Target, a 4a-hydroxytetrahydrobiopterin dehydratase from Bacteroidota: MWSETNNKLERTFEFKDFKESIAFIQLVAFAAEKMDHHPEIYNLYNKVELKLCTHSAGDTITAKDKKLAAEIDVIYDGHFNNGK

Starting antibody Fv: VH: QVQLLESGGKLVKPGGSLRLSCAASGFKIKRYELIWIRQAPGKGLEWISYIYQGGGLIIYADSLMGRFTISRDNAKNSLYLQMNSLRTEDTAVYYCARAALQFSSSFGFNDAIAHWGQGTLVTVSS VL: DIVMTQSPLSLPVTPGEPASISCRSSQSLLDSDGYASLEWYLQKPGQSPQLLIYLNSNRFSGVPDRFSGSGSGTDFTLKISRVEAEDAGVYYCMQSFFKTSTFGGGTKVEIK

Folding the sequences together gives this model.
Amino acid sequence: MWSETNNKLERTFEFKDFKESIAFIQLVAFAAEKMDHHPEIYNLYNKVELKLCTHSAGDTITAKDKKLAAEIDVIYDGHFNNGK
Amino acid sequence: QVQLLESGGKLVKPGGSLRLSCAASGFKIKRYELIWIRQAPGKGLEWISYIYQGGGLIIYADSLMGRFTISRDNAKNSLYLQMNSLRTEDTAVYYCARAALQFSSSFGFNDAIAHWGQGTLVTVSS
Amino acid sequence: DIVMTQSPLSLPVTPGEPASISCRSSQSLLDSDGYASLEWYLQKPGQSPQLLIYLNSNRFSGVPDRFSGSGSGTDFTLKISRVEAEDAGVYYCMQSFFKTSTFGGGTKVEIK
């Protein structure tokens, strides 16, 4: 579930192990490059925290952030989520 | 044919609660952004809330002050709006809507509203 | 929230004449890619709203080419080159650039 915190969309994802968290980050990177819109990424072992905002709009949430969150959720649900 | 059909609008007293339903047909709601918009009698359109196709993102207009809750049931292909602490100012026709199809990279990003339901009237009056 | 201001509030038009509706945003709607996330809707009497224009200047499917949108940043215009009787109704602009969307107050187009 994405939450709004400090003018950003944030979500933490948990994975089976480190290699799956890294694979997820790589898939997110492809989506971000395609959109030319990039998240903050934090990874600790099997956890990935993503934060989304639009700096050119004054460090706030825009439609680009909402759509990148969409693509990220599709990636997670399609490759890593056990139907939850 | 894409259709959205709202129901549950009725007369309620101030301070009451009401749950609106929106039955979707011709598409799977899980795959689309869904929106509630309202229109007070004789007034303009007001965007209220948005629920995201991935299921993880919900956004409300600041004017609601936490009184309304959007939700969906993918198995029933239905969208809901739970309205609490109703005020006379909440009297309106409530529209269920679907955002346009997902964007190609050549058109930028927006939440244009391509498909609208017929609306359901909520009257808040003592 | 972003304020969207429309003018005029009411616009009586003779059939066959042009019409122009103005919409102003309290903040820029222009993204880094040069697109402006501004939509136009028409609500005919007794009907639900319908999408006319998205991303400032793109006509939605089935919308006649007499409708055109233009503008940049904060100032936007919807033009109808030759108004027809079926164009009567209330026109709304909406910004969809920020996390919440907001509508303008509406412009009622009346056929005289």
């Amino acid at each position: 579930m994405w939450s709004e915190t400090n003018n950003k969309l944030e979500r933490t994802f948990e994975f089976k192990d480190f290699k799956e968290s890294i694979a997820f980050i790589q898939l997110v990177a492809f989506a971000a490059e395609k959109m030319d819109h990039h998240p903050e990424i934090y990874n600790l072992y099997n956890k990935v925290e993503l934060k989304l905002c639009t700096h050119s709009a004054g460090d706030t949430i825009t439609a680009k952030d909402k759509k990148l969150a969409a693509e990220i959720d599709v990636i997670y649900d399609g490759h890593f989520n056990n139907g939850k | 044919q894409v259709q959205l059909l709202e129901s549950g609008g009725k007369l309620v007293k101030p301070g009451g609660s009401l749950r609106l339903s929106c039955a979707a047909s011709g598409f799977k709601i899980k795959r689309y952004e869904l929106i509630w918009i309202r229109q007070a009698p004789g007034k303009g359109l007001e965007w209220i809330s948005y629920i995201y196709q991935g299921g993880g993102l919900i956004i409300y207009a600041d004017s609601l002050m936490g009184r309304f809750t959007i939700s969906r049931d993918n198995a029933k292909n239905s969208l809901y709006l739970q309205m609490n602490s109703l005020r006379t100012e909440d009297t309106a026709v409530y529209y269920c809507a679907r955002a346009a199809l997902q964007f190609s990279s050549s058109f930028g990003f927006n939440d244009a509203i391509a498909h609208w339901g017929q609306g359901t009237l909520v009257t808040v009056s003592s | 929230d972003i304020v969207m201001t429309q003018s005029p509030l009411s616009l009586p038009v003779t059939p066959g004449e042009p019409a122009s509706i103005s919409c102003r945003s309290s903040q820029s709607l222009l993204d880094s890619d040069g697109y402006a996330s501004l939509e136009w809707y028409l609500q005919k009497p007794g009907q639900s709203p319908q999408l006319l224009i998205y991303l400032n200047s793109n006509r939605f499917s089935g919308v006649p080419d007499r409708f055109s949108g233009s503008g940049s940043g904060t100032d936007f215009t919807l033009k109808i080159s030759r108004v027809e009787a079926e164009d009567a109704g209330v026109y709304y602009c909406m910004q969809s650039f920020f996390k919440t969307s907001t509508f303008g107050g509406g412009t009622k187009v009346e056929i005289k």

The site centres on a target helix bearing K64, K66, K67 and A70, the loop leading into it (A57 to T62), and the N-terminal stretch around W2, E4 and L9. Binder residues are marked VH or VL, and unmarked residues are the target's. Numbering is sequential along each chain, not by an antibody scheme. All structures and changes in binding here are predictions, not measurements. Each mutant is built on and compared with the template, the best design so far.

The first mutant is VH G55E/L57P with VL F98Y. VH G55 grazes M1, VH L57 lies against W2, L9 and K66, and VL F98 against T60. Owing to these swaps, the modelled complex weakens sharply. No reliable pose emerges; proline may distort CDR-H2 while removing a well-packed leucine.

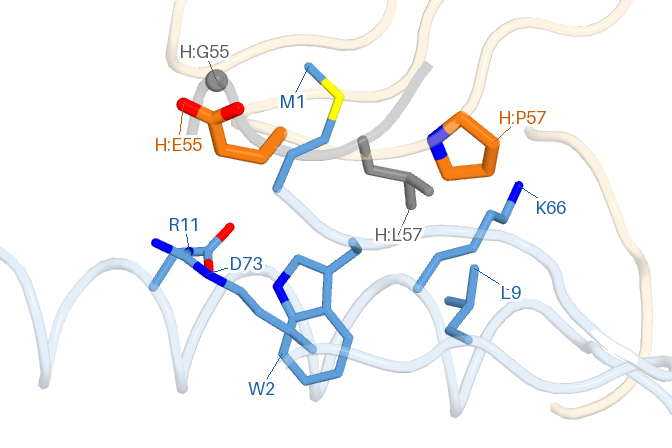
VH G55E/L57P near W2, L9 and K66, with old side chains gray, new ones orange and target residues blue. The close-ups each come from a single predicted structure, whose polar contacts are dashed; the text goes by what most predictions agree on, which may be fewer bonds.

Next is VH G56M with VL S32W/K99E. VH G56 hydrogen-bonds to W2 backbone to backbone, VL S32 bonds to K64, and VL K99 pairs with E4 and holds I61. Introducing the three is predicted to lower binding greatly. The pose is uncertain, but glutamate facing E4 would turn attraction into repulsion.

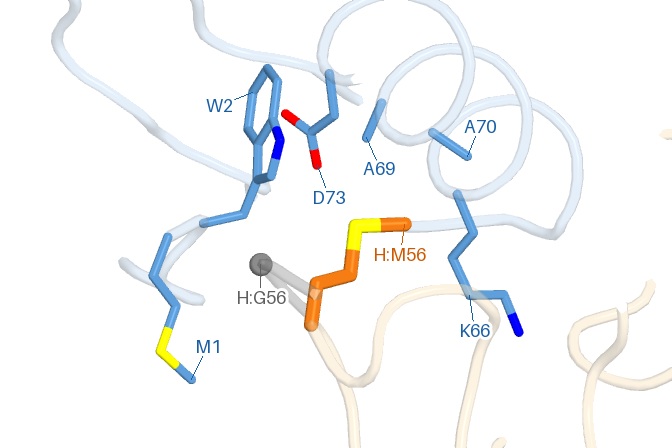
VH G56M near M1, W2 and D73.

VH G55R with VL F97L replaces the glycine by M1 and a ring resting on A57 and T62. The predicted binding outlook is negative. VH R55 gains a salt bridge to D77 but sits near the like-charged R11. VL L97 keeps the backbone bond to A63 yet loses the ring's packing, a plausible cost.

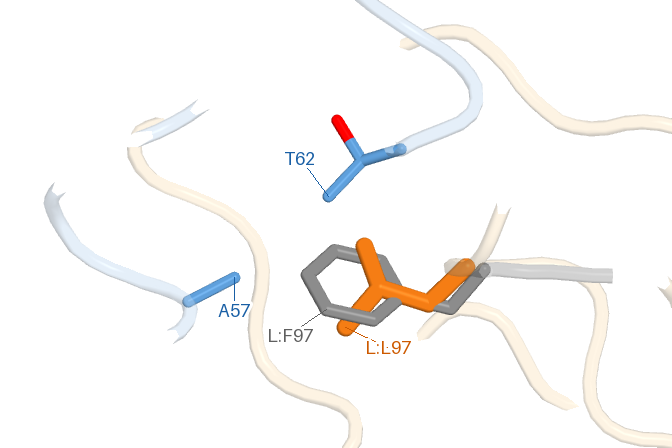
VL F97L beside A57 and T62.

VH G56F/L57W changes both CDR-H2 residues that contact W2. With these on the binder, computed binding is far down on the template. No placement is dependable, perhaps because two large rings crowd the target's N-terminus.

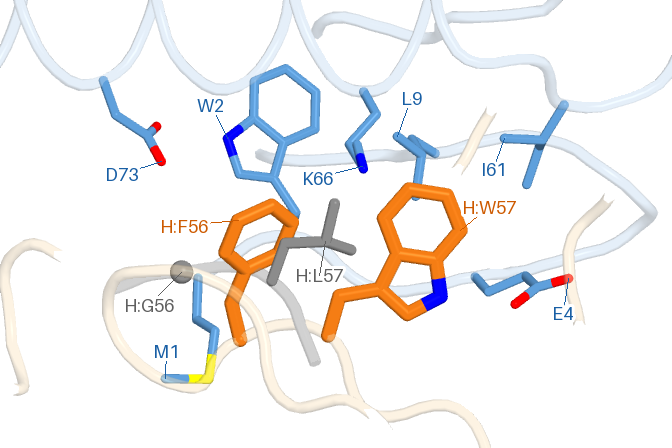
VH G56F/L57W near W2, L9 and K66.

VH I59V with VL D31E alters residues lying against K66 and K64, respectively. Predicted affinity decreases relative to the template. VL E31 adds a hydrogen bond to S56, but the shorter VH V59 leaves K66. The pose shifts, and the VH E33 salt bridge to K67 and some VH F109 packing go, probably outweighing the new bond.

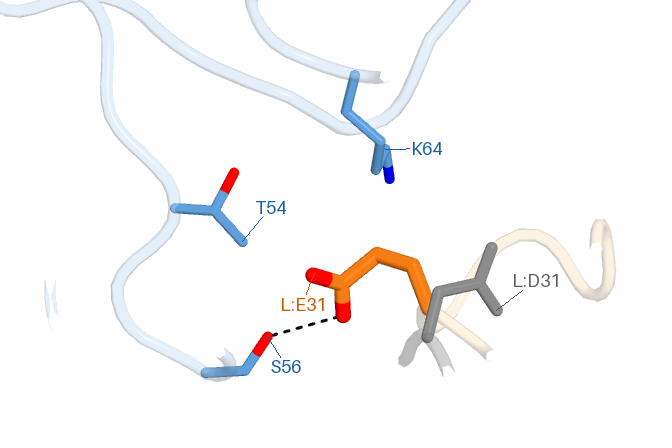
VL D31E among T54, S56 and K64.

In VH Y52R/I58P/F103Y, the old VH Y52 packs and hydrogen-bonds at A70, VH I58 brushes M1, and VH F103 has no stable partner. Against the target, this mutant shows a large predicted loss in affinity. No trustworthy pose results; arginine near K66 and K67, or proline in the strand, could be responsible.

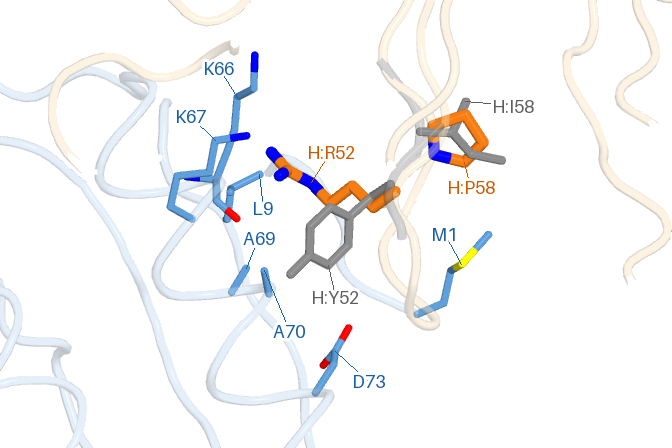
VH Y52R/I58P overlaid on the template's pose, near M1, K66 and A70.

VH L57H/I58Q with VL F98Y revisits the leucine on W2 and L9, its neighbour by M1, and the ring on T60. With these swaps the modelled complex weakens. The pose is unresolved, though polar histidine may suit this greasy patch poorly.

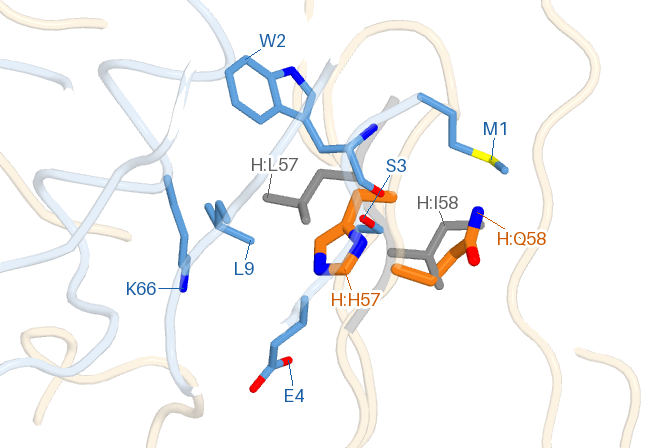
VH L57H/I58Q near M1, W2 and L9.

VH E33W with VL D33W replaces the acids paired with K67 and K64, the VL one also lying near D36. Introducing both is expected to cut binding steeply. No convincing pose forms, and bulky neutral rings could not replace either salt bridge.

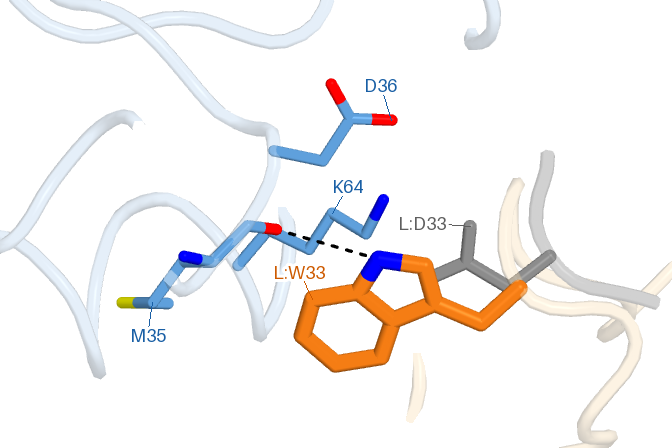
VL D33W near M35, D36 and K64.

VH G56E with VL D31Q/F97V changes contacts with W2, K64 and the A57/T62 pair, in that order. The computed outlook is strongly negative. The pose is unsettled; an acid near D73 and a side chain too small to cover A57 and T62 are both suspects.

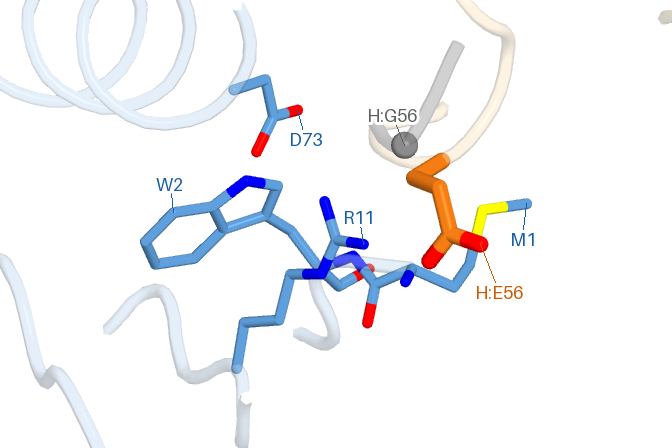
VH G56E overlaid on the template's pose, near W2, R11 and D73.

VH Q53P with VL F98Y swaps a glutamine skimming A70 and the ring on T60. Predicted binding is up, and this mutant becomes the template. VH P53 lightly touches A70, D73 and V74, and may stiffen its loop. VL Y98 stays on T60 and adds a backbone hydrogen bond to K66, while VH Y52 takes over packing on K66 from VH Y50 and VH I59. VL F98Y also appeared in two losing mutants, so their other swaps probably did that damage.

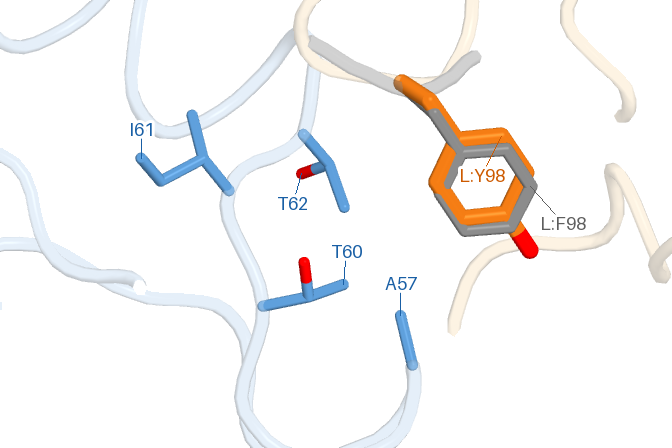
VL F98Y beside T60, I61 and T62.

In VH E33Y with VL K99N, the glutamate has no steady partner in this template, while the lysine still pairs with E4 and holds I61. Modelled affinity falls far below the template's. VH Y33 only grazes K67. VL N99 keeps the backbone bonds but trades the salt bridge and packing at E4 for a hydrogen bond; a short polar side chain may fill this spot badly.

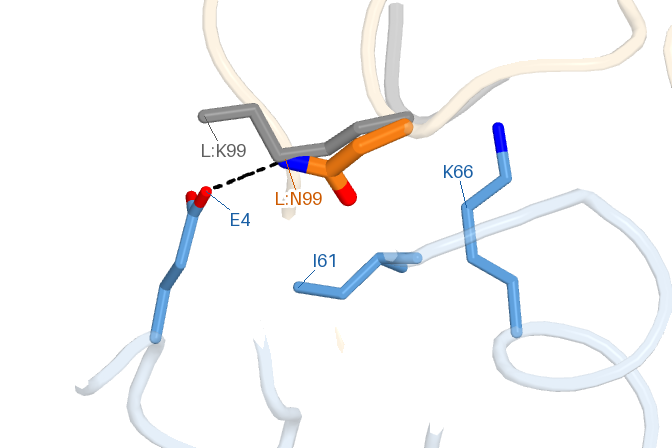
VL K99N among E4, I61 and K66.

VH G54L/F103I with VL D31N alters a glycine close to D73, V74 and D77, a ring now on K67 and E71, and the aspartate against K64. The prediction is a large loss in affinity. No firm pose is found; leucine may lack room against the helix.

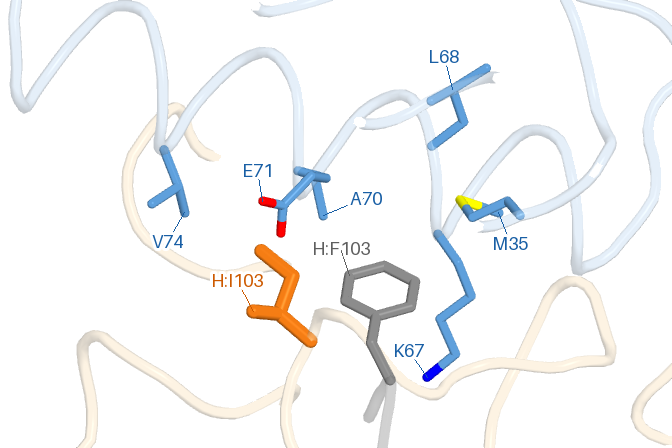
VH F103I overlaid on the template's pose, near K67, A70 and E71.

Then comes VH G55R with VL S37F/F97Y. The glycine's backbone now bonds to D77, the serine has no lasting contact, and the phenylalanine covers A57 and T62. Owing to these swaps, the modelled complex strengthens, and it becomes the template. VH R55 forms a salt bridge with D77, VL F37 reaches A63, and VL Y97 keeps the ring's contacts. VH G55R lost earlier alongside VL F97L, which suggests the ring matters, though the template and other swaps differ too.

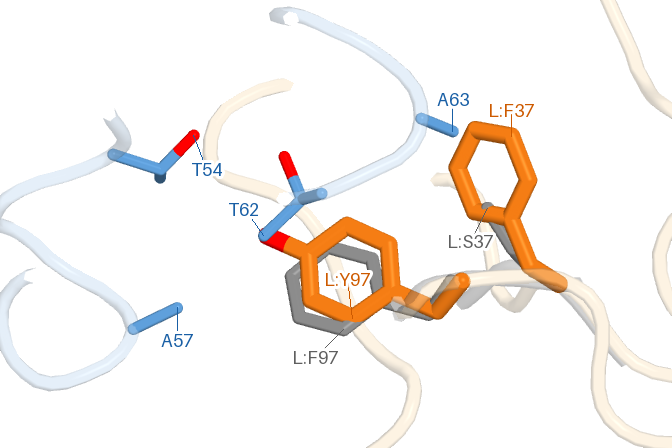
VL S37F/F97Y near A57, T62 and A63.

VH G56M/F109Q replaces the glycine whose backbone bonds to W2 and D73, and a ring lying on K67. Introducing the pair is predicted to lower binding. VH M56 keeps the W2 bond and reaches M1 and R11 but loses D73, while VH Q109 lets go of K67. Either loss could explain the drop.

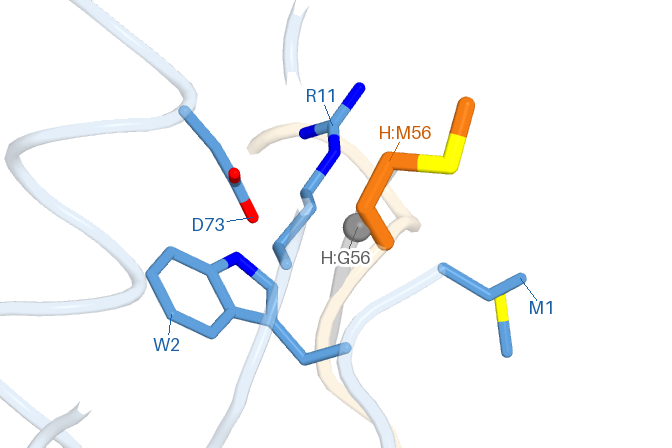
VH G56M among M1, W2, R11 and D73.

VH F103W/S105V/F109Y changes a ring on A70, E71 and V74, a serine just touching K67, and the ring on K67. The predicted outlook is about neutral, so the template stays. VH W103 moves onto K67, VH V105 meets K34 and E71, and VH Y109 only skims K67. Gains and losses seem to cancel.

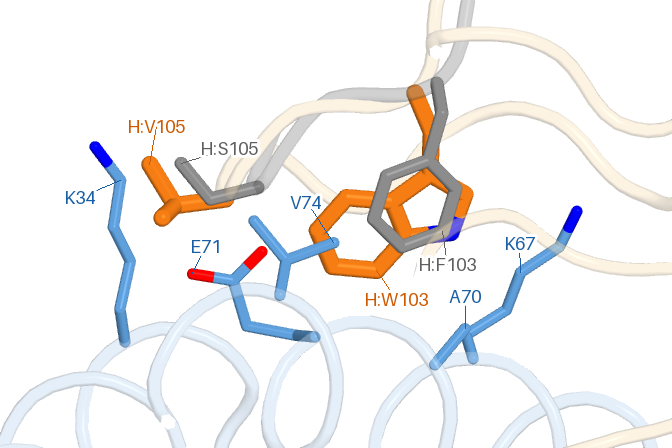
VH F103W/S105V near K34, K67 and E71.

VH Q102D with VL A36S/K99L changes two residues without steady contacts and the lysine paired with E4. Computed binding is up, and these swaps are kept. VL L99 gives up the salt bridge and the I61 backbone bond but packs against E4, I61 and K66, so nonpolar bulk may serve here in place of charge. VH R55 gains contact with K84, and VL D31 leaves K64. VH D102 and VL S36 still hold no steady contact, so any part they play is unexplained.

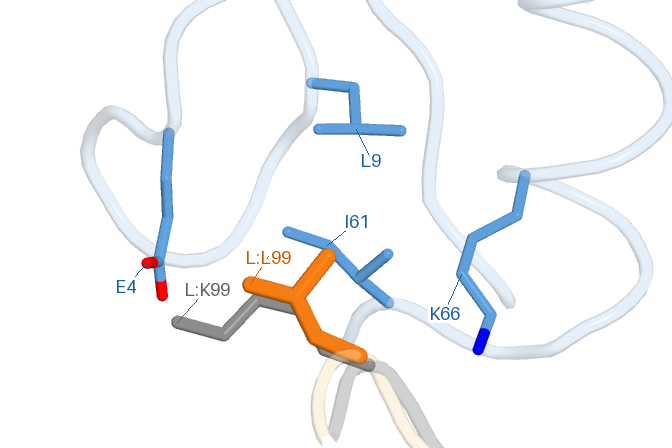
VL K99L among E4, L9, I61 and K66.

That mutant is the best overall, with a confidently modelled interface and far better predicted binding than the start. It carries VH Q53P/G55R/Q102D and VL A36S/S37F/F97Y/F98Y/K99L.

Final design: VH: QVQLLESGGKLVKPGGSLRLSCAASGFKIKRYELIWIRQAPGKGLEWISYIYPGRGLIIYADSLMGRFTISRDNAKNSLYLQMNSLRTEDTAVYYCARAALDFSSSFGFNDAIAHWGQGTLVTVSS VL: DIVMTQSPLSLPVTPGEPASISCRSSQSLLDSDGYSFLEWYLQKPGQSPQLLIYLNSNRFSGVPDRFSGSGSGTDFTLKISRVEAEDAGVYYCMQSYYLTSTFGGGTKVEIK

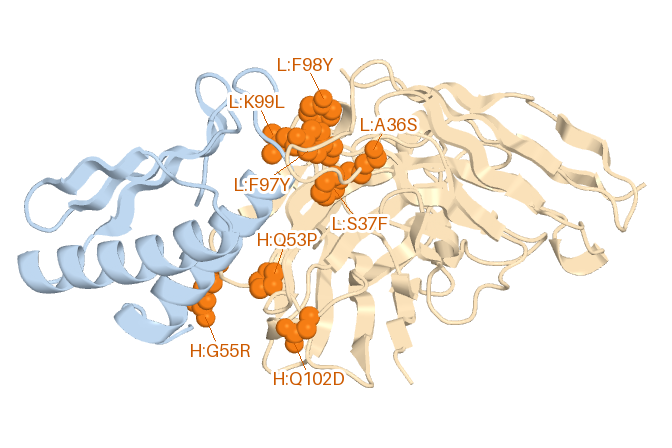
The final complex, target pale blue and binder pale orange, with side chains that differ from the start as orange spheres.

No swap was tested alone, so the lessons are inferences. The predictions favor a binder that engages the helix's lysines: acids at VL D33 for K64 and VH D111 for K66, and rings at VH Y52, VH F103 and VH F109 along K66, K67 and A70. In CDR-H2 they favor keeping VH G54 and VH G56 as glycines, VH L57 as leucine on W2 and L9, and VH R55 reaching D77 and K84. The loop and helix start from A57 to A63 suit aromatics at VL 37, 97 and 98, with leucine at VL 99 against I61.

Best avoided, on these predictions, are added side chains at VH 54 or 56, proline at VH 57 or 58, a non-aromatic residue at VL 97, an acid or short amide at VL 99, and tryptophans in place of the acids facing the lysines.